Scientist: The target is a MerR family transcriptional regulator from Limisphaerales, possibly just one domain of it.

Target sequence: MTQSPCDSPLVALDGYEPGPELLHSIEAAARMTHVPRRLIALYCRHGLVAPVMDPEAGGWFFNDDGIRALRRIEHLRLMCGMNFTAIRLVLELLDEVERLQRELRFLRRR

Starting binder, an 89-residue minibinder: DAAIEFVKESVKKAEKILEELIKLASGGGGDDDDEGEFNENGLFIIETLTSDLEDIKRVMNLLANKHDGGADEVLDEVERRRRRRRRRR

Where is the site?

Colleague: It covers the target's helical residues around L76 to C80, the loop at G81 and M82, and the helical stretch from T85 to R108. Every structure and outcome here is computed rather than measured.

Scientist: Each design changes the binder and is compared with the working design, the best so far. What about D to E at position 1 and I to Y at position 17?

Colleague: That is far inferior by the score. Position 1 loses its salt bridge to target R110. Y17 keeps the isoleucine's contacts with target L89, E92 and L93 and even hydrogen-bonds to E92, so the contacts hardly explain so large a drop.

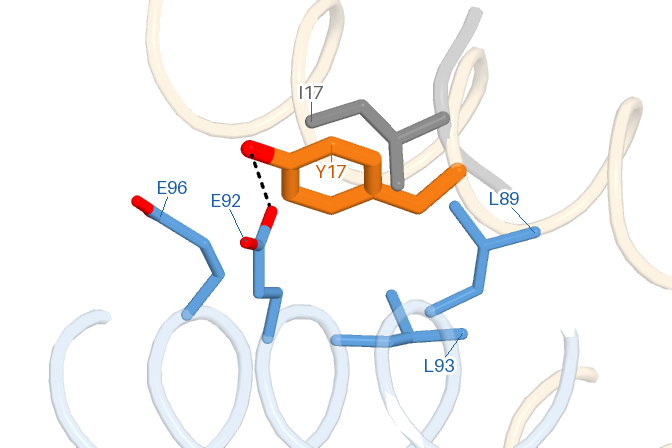
I to Y at position 17 near target L89, E92, L93 and E96, with the old side chain gray, the new orange and target residues blue. The close-ups each come from a single predicted structure, whose polar contacts are dashed; some don't hold up in repeat predictions, and the text doesn't count them.

Scientist: A to N at position 14, F to Q at position 38 and L to M at position 75?

Colleague: The set is computed to be strongly unfavorable, with no reliable placement of the binder. A14 originally grazes target L93, E96 and L100, where asparagine may fit poorly, but no change is isolated.

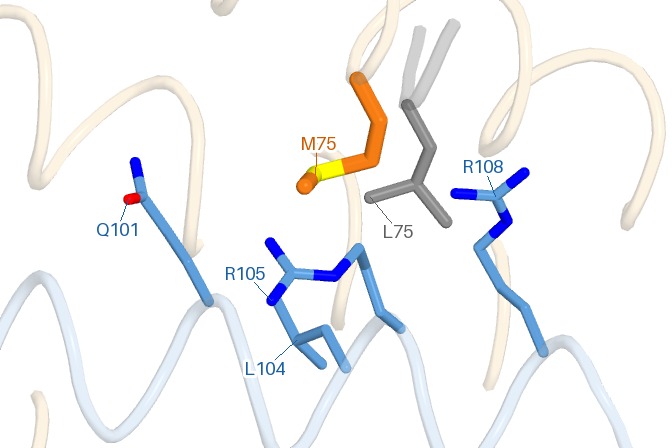
L to M at position 75, with target Q101, L104, R105 and R108.

Scientist: D to E at position 52, L to I at position 63 and D to E at position 76?

Colleague: The score is essentially unchanged, so the working design stays. Position 63 trades target R108 for L104, while both acidic positions remain marginal.

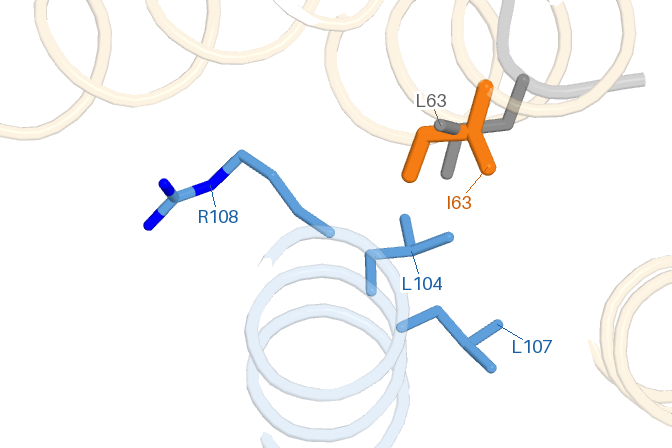
L to I at position 63, with target L104, L107 and R108.

Scientist: L to E at position 24 and L to M at position 75?

Colleague: Again about level, and not kept. E24 retains the leucine's contacts with target T85 and A86 and hydrogen-bonds to N83. M75 still lies against target R108, so it seems an unlikely cause of the earlier loss.

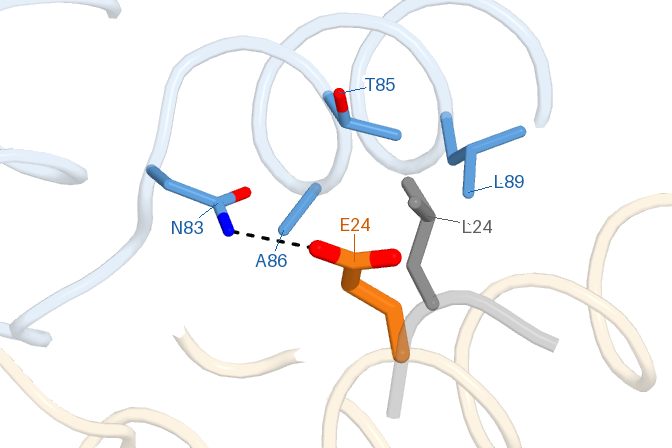
L to E at position 24, with target N83, T85, A86 and L89.

Scientist: S to K at position 10, F to Y at position 38 and D to N at position 52?

Colleague: This design is inferior by the score. Y38 covers target M82 and A86 as before, and N52 remains peripheral. K10 gives up serine's hydrogen bond to target R99 and may repel that arginine.

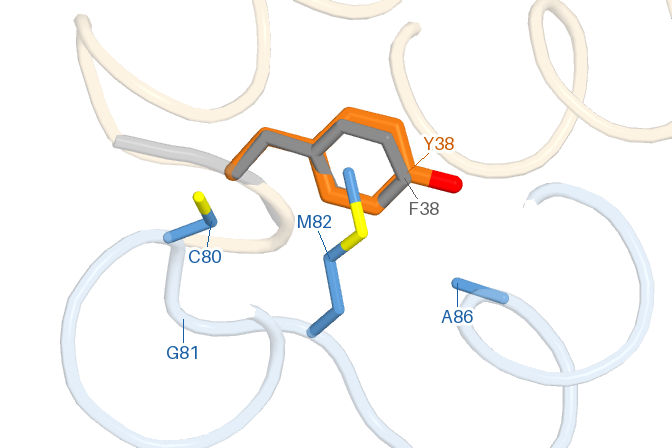
F to Y at position 38, with target C80, G81, M82 and A86.

Scientist: A to L at position 14 and G to I at position 42?

Colleague: These are computed to be highly unfavorable, leaving the pose uncertain. Both enlarge small residues near the target, with G42 beside its C80 and M82. Both replacements of A14 accompany an unresolved pose, suggesting limited room there.

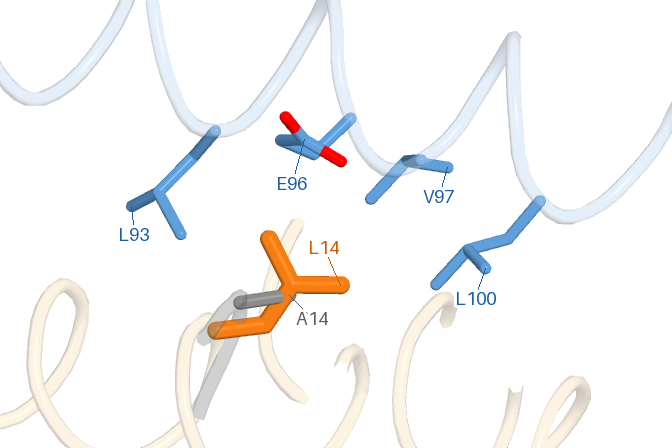
A to L at position 14, with target L93, E96, V97 and L100.

Scientist: R to N at position 82 and R to S at position 88?

Colleague: They make little difference to the score and are dropped. N82 removes a positive charge near target R105 and hydrogen-bonds to Q101, but binder N39 loses a backbone hydrogen bond to target C80. Position 88 stays off the interface.

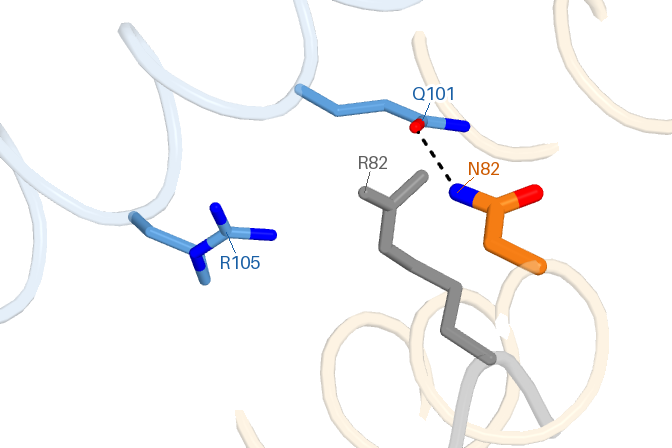
R to N at position 82, with target Q101 and R105.

Scientist: V to R at position 11, F to L at position 38 and L to Q at position 75?

Colleague: The result is computed to be unfavorable. Position 11 loosens against target L100, position 38 keeps M82 but loses A86, and position 75 leaves R108. Gains elsewhere apparently fail to compensate.

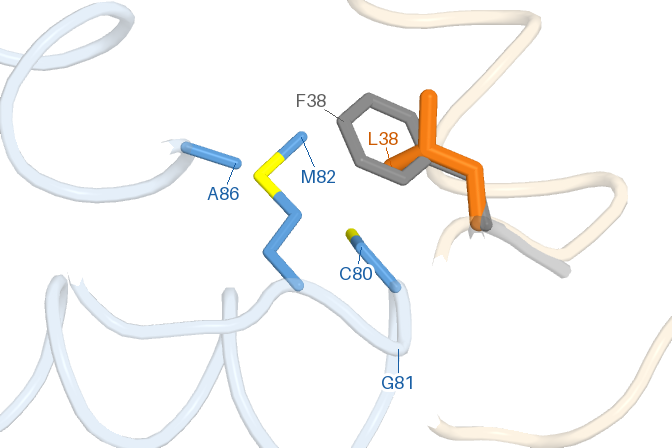
F to L at position 38, with target C80, G81, M82 and A86.

Scientist: A to V at position 3, I to F at position 17 and D to P at position 52?

Colleague: By the score this is much inferior, and no dependable pose emerges. Proline could disrupt the binder's second helix, though the added bulk facing target L107 and L89 may also matter.

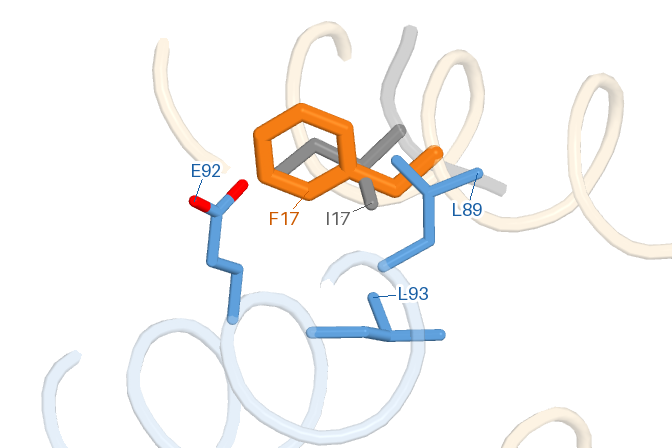
I to F at position 17, with target L89, E92 and L93.

Scientist: I to K at position 17, F to Q at position 38 and R to Q at position 82?

Colleague: This is superior by the score and becomes the working design. K17 still lies along target L89 and L93, while its charged tip forms a salt bridge with E92. Q82 removes the like charge near target R105, and Q38 gives up the phenylalanine's contacts. The salt bridge plausibly helps, but the credit is shared.

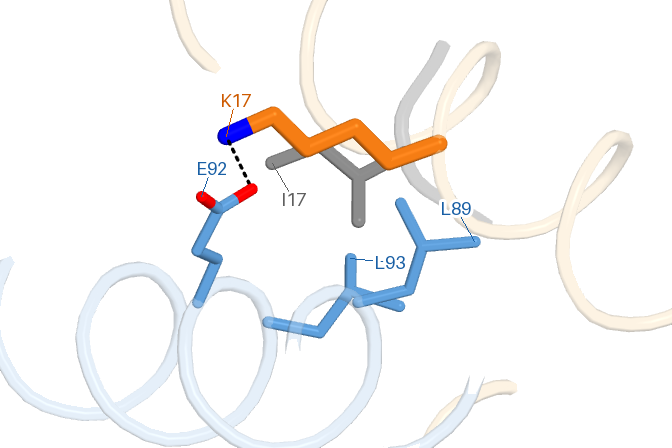
I to K at position 17, with target L89, E92 and L93.

Scientist: L to F at position 24, G to S at position 42 and L to H at position 63?

Colleague: That combination is computed to be very unfavorable. F24 exchanges target A86 for L89, S42 hydrogen-bonds to the C80 backbone, and H63 remains marginal. Binder D1 and D72 lose their salt bridges to target R110 and R108, which may contribute.

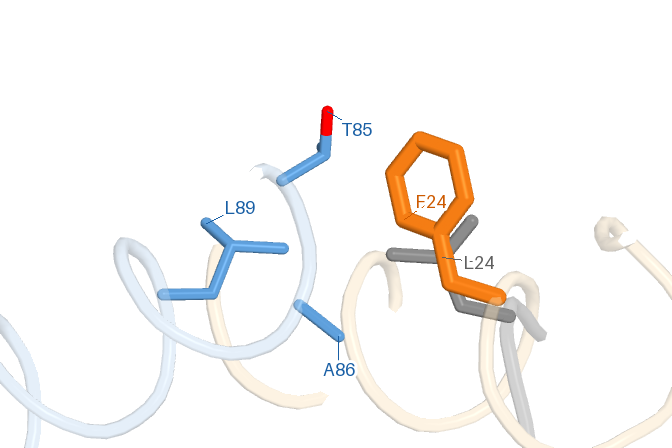
L to F at position 24, with target T85, A86 and L89.

Scientist: L to E at position 53 and I to M at position 56?

Colleague: The pair is far inferior by the score, and the binder cannot be placed with confidence. Previously L53 rests on target V97, and I56 sits among V97, L100, Q101 and L104. Burying a charge in this largely nonpolar patch is probably costly.

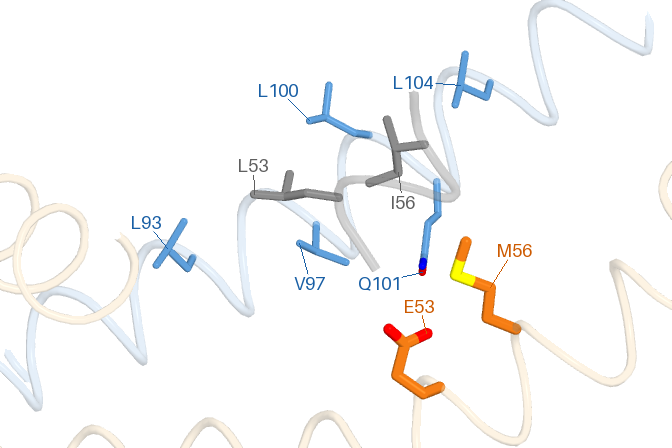
L to E at position 53 and I to M at position 56, overlaid on the earlier pose, with target L93, V97, L100, Q101 and L104.

Scientist: N to R at position 41 and G to R at position 42?

Colleague: They are computed to be favorable and enter the working design. R41 keeps the hydrogen bond to the target's M79 backbone and adds packing there. Unlike glycine, R42 rests against target C80 and M82 and hydrogen-bonds to the C80 backbone. Binder Q38 now bonds to the target's L78 backbone. Long hydrogen-bond donors seem suited to exposed carbonyls at this helix end.

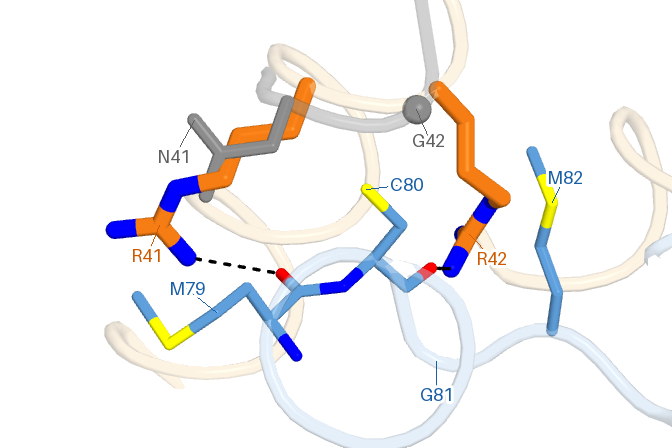
N to R at position 41 and G to R at position 42, with target M79, C80, G81 and M82.

Scientist: K to L at position 17 and L to F at position 24?

Colleague: The design is inferior by a wide margin in the score. The pose shifts and both positions leave the target, losing the salt bridge to its E92 and the contacts with T85, A86, L89 and L93.

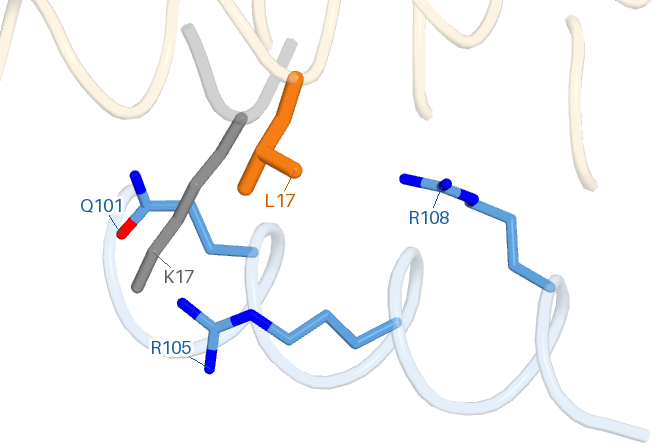
K to L at position 17, with the old binder overlaid on the new pose, and target Q101, R105 and R108.

Scientist: A to H at position 3, V to L at position 7 and D to Y at position 68?

Colleague: The computed effect is neutral, so the working design stands. Positions 3 and 68 still meet target L107 and R108, respectively, while position 7 moves from L104 to L100 and E103.

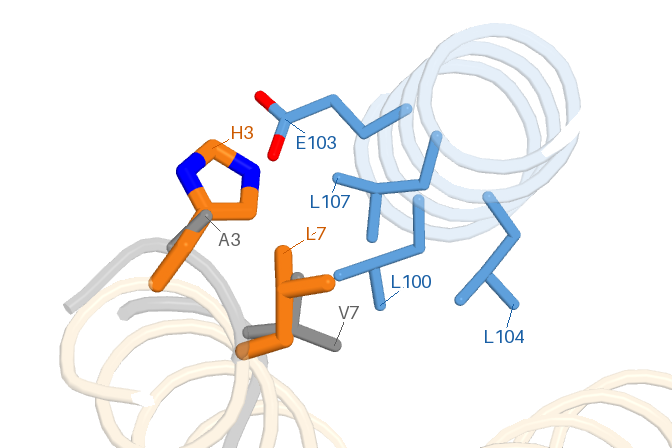
A to H at position 3 and V to L at position 7, with target L100, E103, L104 and L107.

Scientist: E to K at position 20 and L to Y at position 21?

Colleague: This is computed to be sharply unfavorable, without a trustworthy pose. E20 originally touches target L89, and L21 nestles among A86, L89 and V90. Tyrosine may be too large, although the charge reversal could contribute.

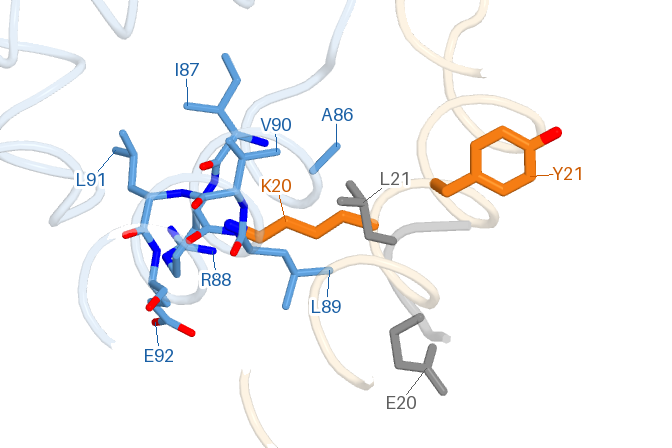
E to K at position 20 and L to Y at position 21, overlaid on the earlier pose, with target A86 through E92.

Scientist: I to L at position 4, G to Q at position 28 and D to L at position 68?

Colleague: The score marks it as greatly inferior. The pose moves, position 68 leaves target R108, and position 4 loses its light touch on L107. Position 28 stays clear. These contacts do not explain the shift.

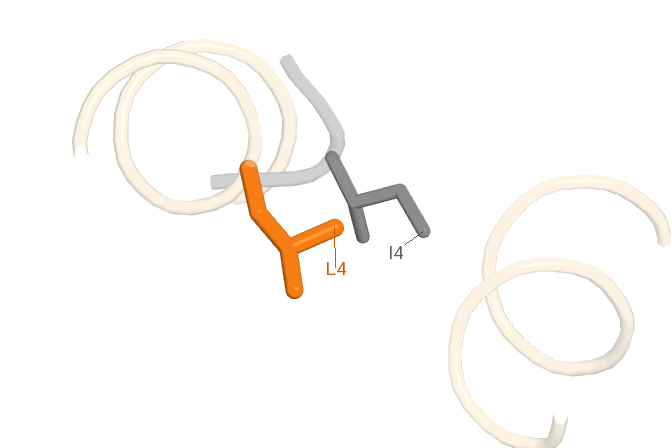
I to L at position 4, with the old binder overlaid on the new pose and no target residue close enough to draw.

Scientist: Which design is best overall?

Colleague: The one carrying K17, Q38, R41, R42 and Q82. It is far superior to the start by the score, with a confidently predicted interface.

Final sequence: DAAIEFVKESVKKAEKKLEELIKLASGGGGDDDDEGEQNERRLFIIETLTSDLEDIKRVMNLLANKHDGGADEVLDEVERRQRRRRRRR

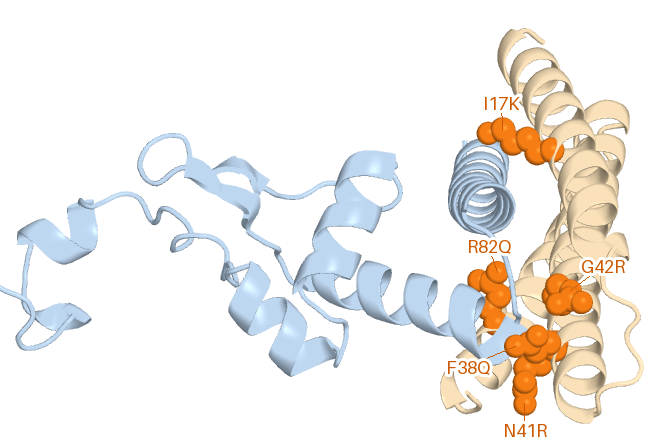
The final complex, with the target pale blue, the binder pale orange and changed side chains as orange spheres.

Scientist: What does this target want from a binder?

Colleague: The predictions favor aliphatic side chains at binder positions 18, 21, 45, 49, 53 and 56, covering the target's nonpolar stripe from A86 to L104. Alongside it, they favor binder K17 pairing with target E92, binder S10 with target R99, and binder D72 with target R108. Near the target loop, they favor long donors at binder positions 38, 41 and 42, reaching the backbone from L78 to C80. Binder position 82 appears suited to a neutral amide near target Q101.

With the caveat that changes come in groups, the predictions argue against enlarging binder position 14, aromatic rings at 17, 21 or 24, proline at 52 and charge at 53.